Changing a minibinder against ribosomal protein uL22, step by step

The target was the bacterial large ribosomal subunit protein uL22.

Target sequence: MVSAGRAVAKYIKTSPYKMRKVIDLIRGKDVNLALGLLENVEKRSRIYLIRALKSAIASAKQGGKVKQDDLFIWKITADDGPTMRRYKAAAMGRATMIRKRTSHITIELGRTETPKIGKK

Starting binder sequence: HHPSEEDLEESIALIEEDMKELEEDMEAFMILLQLFIKNGGGPGNEKILEMMEDAMFNMAQDIEAIILPLQ

Structure prediction before any mutation:
Amino acid sequence: MVSAGRAVAKYIKTSPYKMRKVIDLIRGKDVNLALGLLENVEKRSRIYLIRALKSAIASAKQGGKVKQDDLFIWKITADDGPTMRRYKAAAMGRATMIRKRTSHITIELGRTETPKIGKK
Amino acid sequence: HHPSEEDLEESIALIEEDMKELEEDMEAFMILLQLFIKNGGGPGNEKILEMMEDAMFNMAQDIEAIILPLQ
Repeated sequence: MVSAGRAVAKYIKTSPYKMRKVIDLIRGKDVNLALGLLENVEKRSRIYLIRALKSAIASAKQGGKVKQDDLFIWKITADDGPTMRRYKAAAMGRATMIRKRTSHITIELGRTETPKIGKK
Repeated sequence: HHPSEEDLEESIALIEEDMKELEEDMEAFMILLQLFIKNGGGPGNEKILEMMEDAMFNMAQDIEAIILPLQ
């Protein structure tokens, strides 16, 4: 099935585990409710998810026939992004390595007025 | 729809955090460059280049993160 709107956000500087906790709160929700729920989550996840969700909404509205009120979060996933190897300056002109986990977010929107196809 | 003043403050705070990370990645690149020059083509030079490539990739990601909240 082709989604009504889709967005991907890559290389988010938050671990997939943290991201999935936030995603679970909004999966399946109306997009307006999801935007409201996101106001109460930690700052980095909130900014990236709101922007990704708004991008998916804009994608759905490109056809000109879909209203935001008719959209819900059909699928949303957080996948492992690459672990970034960051090097920081240390004493004596050395660099130390710090590992930072990243996430890739995929959002697909559905339309509440469109019949769902045999969904579990 | 309507960014609040709180939303803008949070976006600015994220940008500031990412700018700090960019500065750190630039500093790390300079340190690695100094190591590369000091190594003078000796053993391990390819690993130093790999670490410099990592730092450049990180800088690119920092820049993208800075731009994203600017809408």

Every structure and outcome described here came from computed predictions, and no affinity was measured.

The first step made the replacement A13E in the binder's first helix and was predicted to be neutral. The model could not place the binder reliably on the target with either alanine or glutamate here, so there were no contacts to interpret. The starting design remained the current lead.

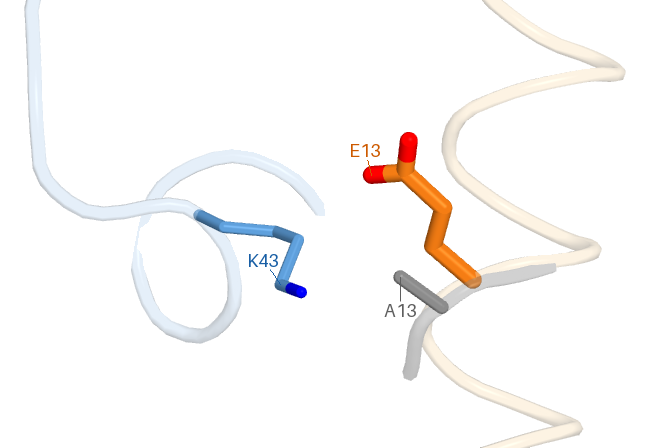
A13E is shown with target K43, with the old side chain in gray, the new one in orange and the target residue in blue. Here and below, any dashes link polar atoms that lie close in one sampled model; the text goes by what most predictions agree on, which may be fewer bonds.

The next step paired E10W in the first helix with L68D in the second, and predicted affinity fell. One replacement exchanged a charge for a large aromatic ring, and the other exchanged a hydrophobic side chain for a charge. Neither design had a dependable binding position, so contacts could not explain the decline. Both replacements were dropped.

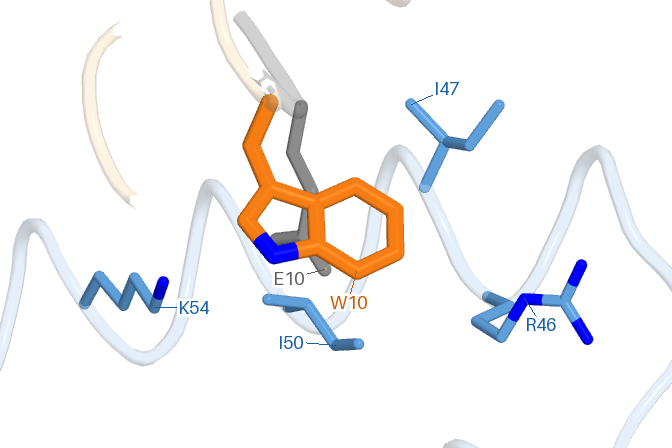
E10W is shown with target R46, I47, I50 and K54, with the old binder laid onto the new pose.

Reversing a charge in the second helix with E46K left predicted binding about the same. The binder's placement was uncertain both before and after, and the starting sequence stayed as the current lead.

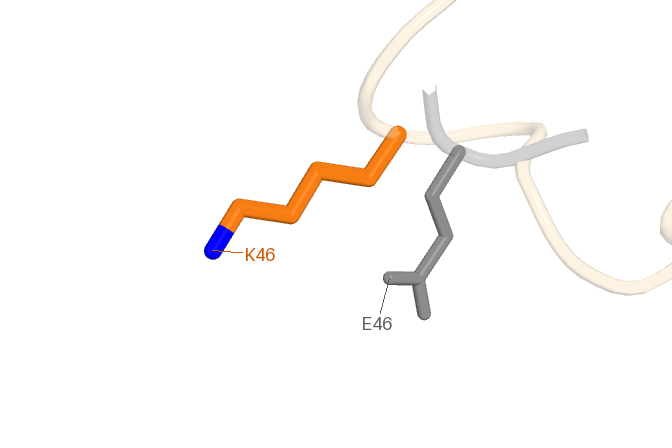
E46K is shown with no target residue close enough to draw.

L32Y, in the first helix, was predicted to strengthen binding. The binder now took up a well-defined position, with the new tyrosine hydrogen bonded to the backbone of target Y87. Tyrosine reaches farther than leucine and ends in a hydroxyl, which may have helped anchor this end of the helix. This variant became the current lead.

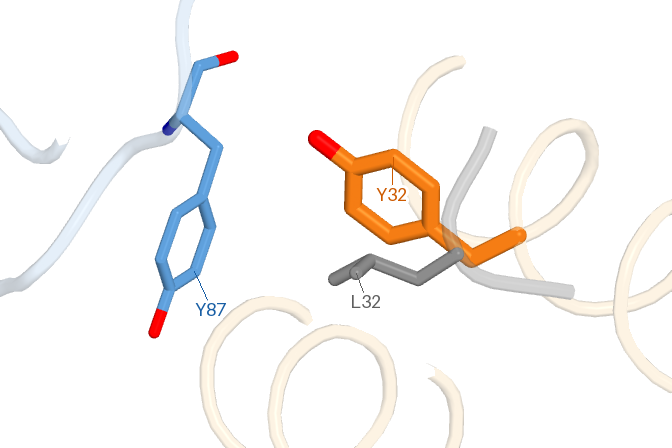
L32Y is shown with target Y87.

With L14F in the first helix and M51Y and F57I in the second, the design was far less likely to bind, by the model. In the current lead, binder L14 nestled against target R44, I47 and Y48, binder M51 against target Y87, and binder F57 against target P82. The variant could no longer be placed reliably. All the new side chains were largely hydrophobic, which suggests that shape mattered at one or more of these sites. None was kept.

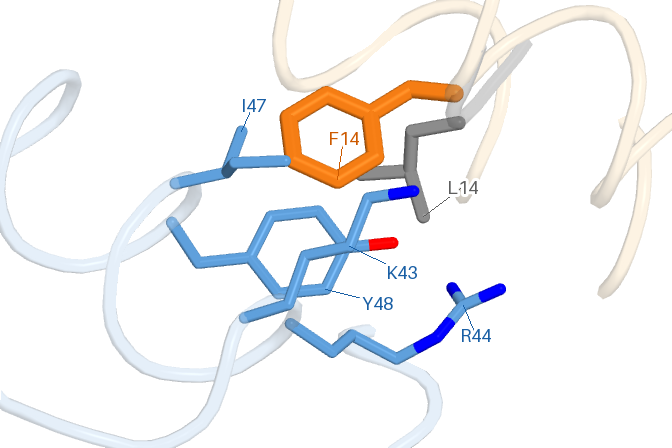
L14F is shown with target K43, R44, I47 and Y48, with the variant laid onto the earlier design's pose.

Next came Q61M in the second helix, and predicted affinity rose. The glutamine had rested against target Y11 and M84, and methionine kept those contacts while also reaching target T102. A flexible, nonpolar side chain probably suited this patch of the target's strands better than an amide, which needs hydrogen-bond partners when buried. Q61M joined L32Y in the current lead.

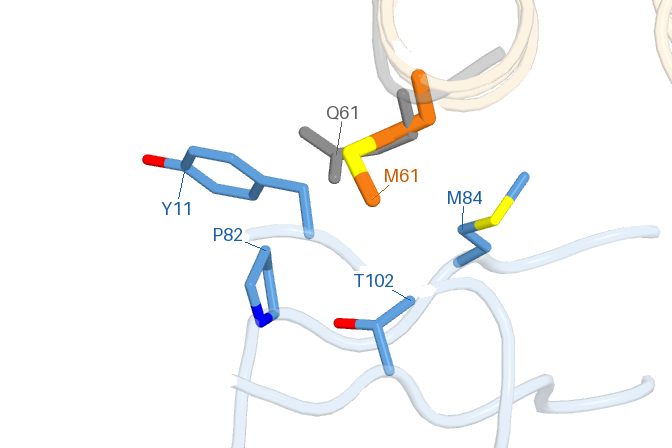
Q61M is shown with target Y11, P82, M84 and T102.

The combination of K20E, F57K and P69T was expected to give a much weaker binder. Binder position 20, in the first helix, had no lasting contact in either form. In the second helix, F57 had covered target P82, whereas the lysine lay against target M84. The backbone of binder P69 had hydrogen bonded to target R51, whereas the threonine only grazed target K43 and I47.

Contacts also changed elsewhere. Binder D7 gained salt bridges to target K43 and R46, and binder S11 a hydrogen bond to that same lysine. Meanwhile binder E17 lost its salt bridge to target K43, and binder D54 lost its packing and hydrogen bond with target Y87. The whole binder appeared to have shifted, a reminder that new salt bridges need not mean a better fit. The set was discarded, with no single replacement shown to be responsible.

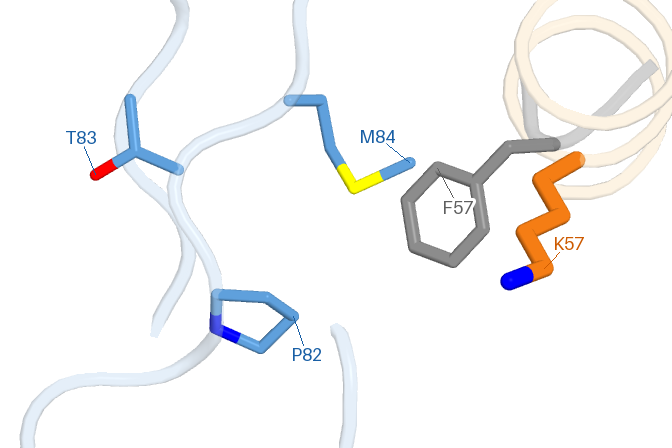
F57K is shown with target P82, T83 and M84.

N58E, in the second helix, was predicted to be strongly deleterious. The asparagine had leaned on target M84 and hydrogen bonded to the backbone of target R85, and with glutamate the model found no convincing complex. Glutamate is longer, and its charged side chain cannot donate a hydrogen bond, so it may have been unable to meet the strand in the same way. The current lead kept N58.

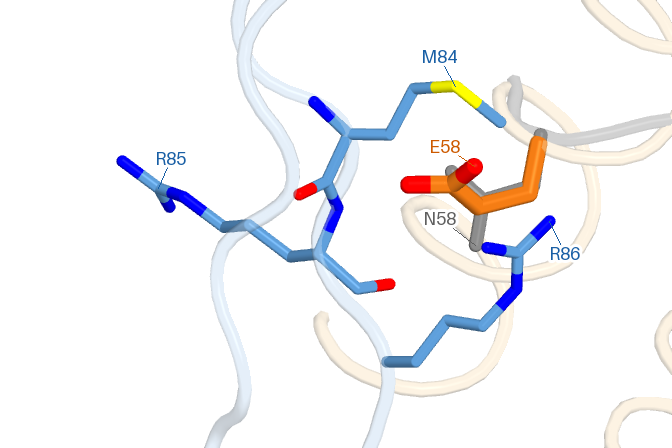
N58E is shown with target M84, R85 and R86, with the variant laid onto the earlier design's pose.

At the same position, N58L was predicted to weaken binding greatly, and the binder's placement again became uncertain. Leucine is close to asparagine in size and could in principle sit against target M84, but its side chain cannot bond to the backbone of target R85. This suggested that filling the space was not enough, and the replacement was dropped.

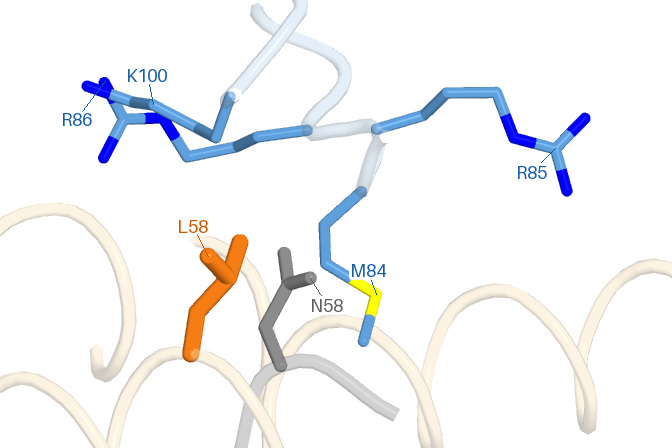
N58L is shown with target M84, R85, R86 and K100.

When D54S, N58T and D62A were made together in the second helix, predicted affinity fell sharply. Alongside the contacts of binder N58, binder D54 had lain against target R85 and Y87 and hydrogen bonded to the latter, while binder D62 had formed salt bridges with target K13 and R86. The variant had no reliable placement. Removing acids that faced a basic surface was plausibly costly, although losing the asparagine might have been enough alone. The current lead was unchanged.

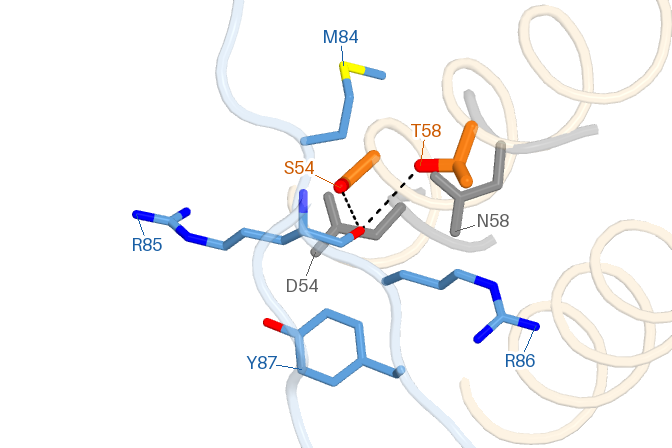
D54S and N58T are shown with target M84, R85, R86 and Y87.

The following step combined H2F, E6K and P69T and was predicted to be beneficial. Binder positions 2, in the opening loop, and 6, in the first helix, made no persistent contact before or after. Binder T69 retained the backbone hydrogen bond to target R51 and added a hydrogen bond to target Y48, something proline's side chain cannot offer. That bond was a plausible source of the gain, but P69T was never tested alone and had also appeared in a set that fared much worse. All three replacements entered the current lead.

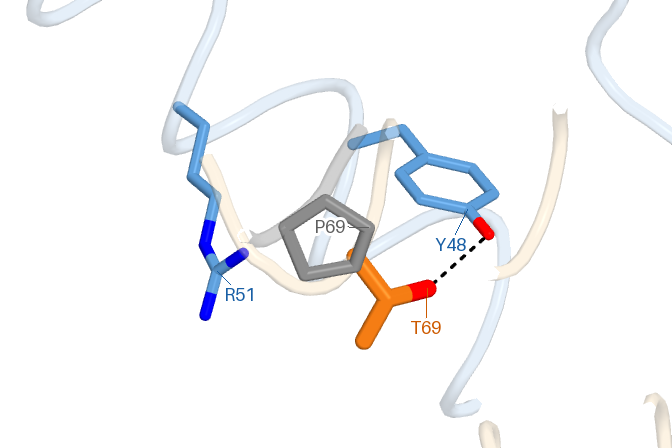
P69T is shown with target Y48 and R51.

P3E in the opening loop, together with F29Y in the first helix, made the design more likely to bind, by the model. The proline had made no consistent contact, whereas the glutamate lay along target K54 and formed a salt bridge with it. Binder position 29 did not engage the target with either ring. The new charge pair offered a possible explanation, though the replacements were not separated. Both were carried forward.

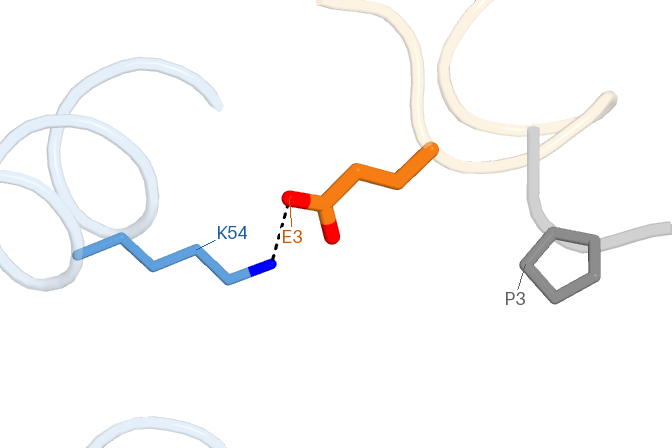
P3E is shown with target K54, with the old binder laid onto the new pose.

H1Q and E3Y, both in that loop, left predicted affinity essentially unchanged. Binder position 1 had no regular target partner either way. The tyrosine gave up the glutamate's packing and salt bridge with target K54 and only brushed target R51. The bridge therefore seemed dispensable, a reason for caution in crediting it with the previous gain. The current lead retained H1 and E3.

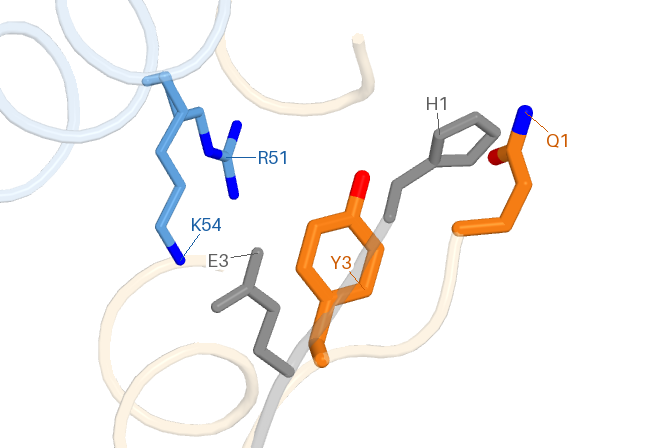
E3Y and H1Q are shown with target R51 and K54.

A step pairing M51Q with M61D in the second helix was predicted to weaken binding severely. Binder M51 had contacted target Y87, and binder M61 had spanned target Y11, M84 and T102. With both made polar, the model no longer settled on a binding position. A short, charged aspartate seemed especially ill suited to the largely nonpolar patch, but either replacement could have contributed. Both methionines stayed.

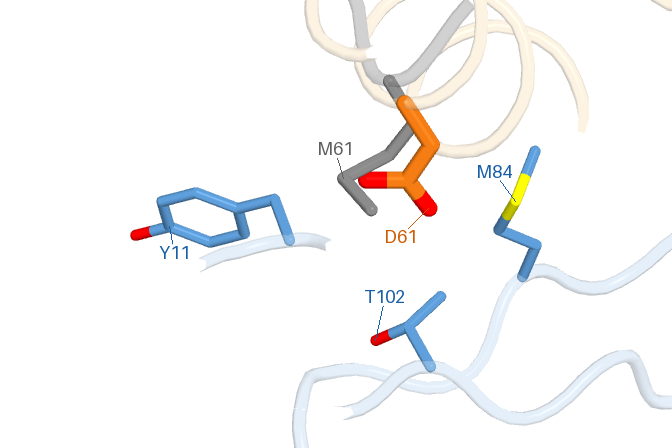
M61D is shown with target Y11, M84 and T102, with the variant laid onto the earlier design's pose.

The N58D variant was expected to be a far weaker binder. In place of asparagine's contacts with target M84 and the R85 backbone, there was no trustworthy arrangement at all. Aspartate has nearly the same shape as asparagine but exchanges the hydrogen-bond donor for a negative charge. Read alongside glutamate and leucine, this pointed to the donor as the feature that mattered. The current lead kept its asparagine.

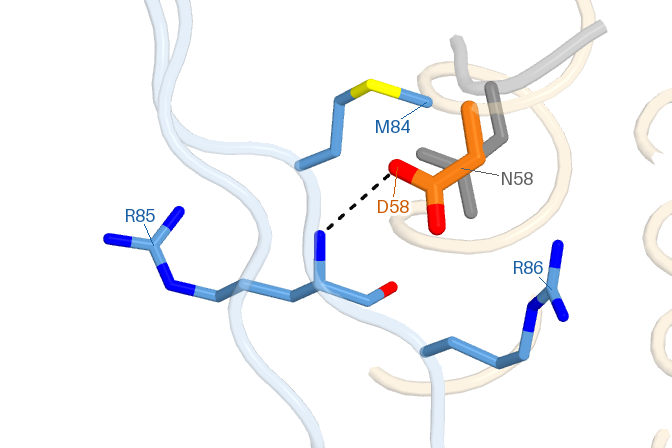
N58D is shown with target M84, R85 and R86.

With F57Y and L70Y in the second helix, predicted affinity fell steeply. Binder Y57 sat against target P82 as the phenylalanine had. Binder position 70 lost a glancing contact with target R51, and binder S11 lost its hydrogen bond to that arginine. These modest changes did not readily explain so large a fall, and neither tyrosine was kept.

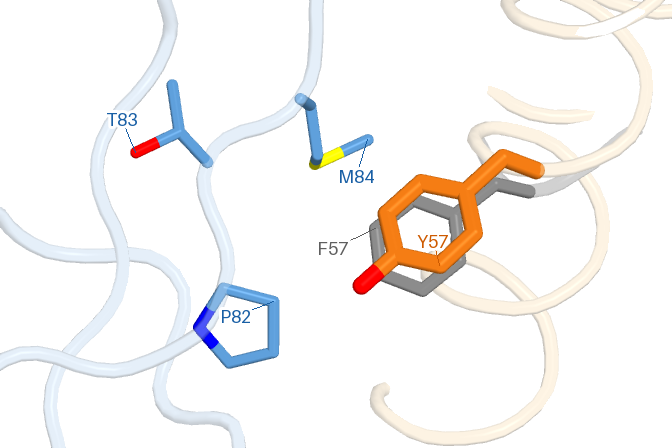
F57Y is shown with target P82, T83 and M84.

Y32L, which restored the starting residue in the first helix, was predicted to be deleterious. In the current lead the tyrosine rested against target Y87, whereas leucine made no sustained contact. The hydrogen bond from binder S11 to target R51 and the salt bridge from binder E50 to target R85 also disappeared. The tyrosine thus seemed to help seat the binder beyond its own site, and it was retained.

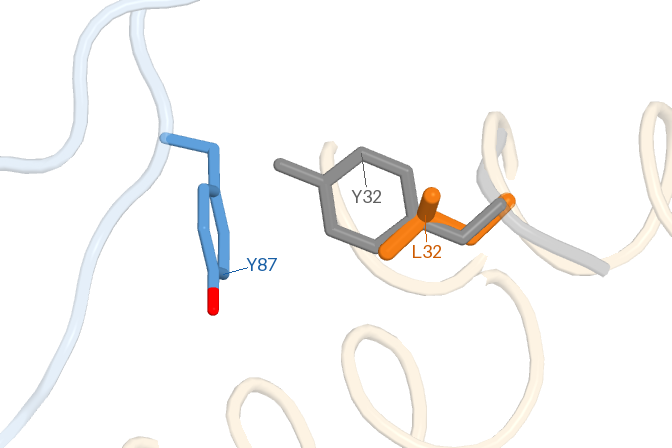
Y32L is shown with target Y87.

The best design overall carried H2F, P3E, E6K, F29Y, L32Y, Q61M and P69T. It had a confidently modelled interface and was expected to be a far stronger binder than the starting design.

Final binder sequence: HFESEKDLEESIALIEEDMKELEEDMEAYMIYLQLFIKNGGGPGNEKILEMMEDAMFNMAMDIEAIILTLQ

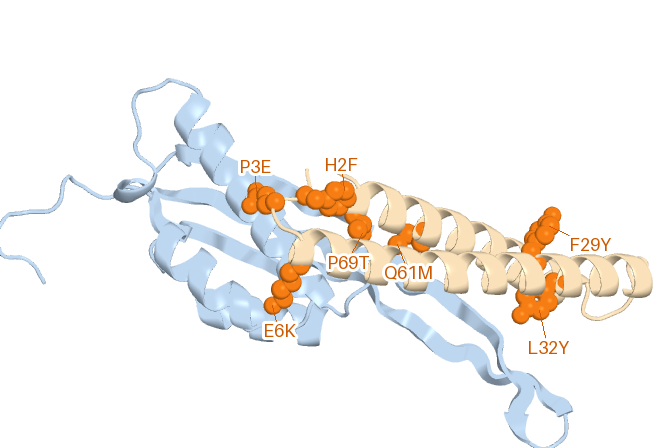
The whole final complex is shown with the target in pale blue, the binder in pale orange and the side chains that differ from the start as orange spheres.

Against this target, the predictions favored a close fit to the strand running from target P82 to Y87. The clearest preferences, each isolated by single replacements, were for binder asparagine at 58 to bond with the target R85 backbone, tyrosine at 32 to reach target Y87, and methionine at 61 to cover target Y11, M84 and T102. Combined replacements gave less direct support for keeping binder M51 and D54 against target Y87, and binder F57 against target P82. On the target's helical surface, the favored design set the aliphatic binder L14 against target I47 and Y48, with the small, polar binder T69 bonding to target Y48 and R51.

Around these contacts, the favored design met the target's many basic residues with acids. Binder D7, E10 and E17 paired with target R51, R46 and the K43 and R44 pair, respectively. Binder D18, E21, D25 and D62 gathered around target K13, R44 and R86, and binder E50 met target R85. Most of these were never tested, and the bridge from binder E3 to target K54 appeared optional.

The predictions did not favor negative charge everywhere, since aspartate and glutamate at binder position 58 were strongly disfavored, as was leucine. They also argued against leucine at 32, and against the combinations that made binder positions 51 and 61 polar, stripped the acids from 54 and 62, or altered L14 or F57. Even a near match in shape, such as aspartate for asparagine, could carry a large predicted cost where the binder met the target's backbone.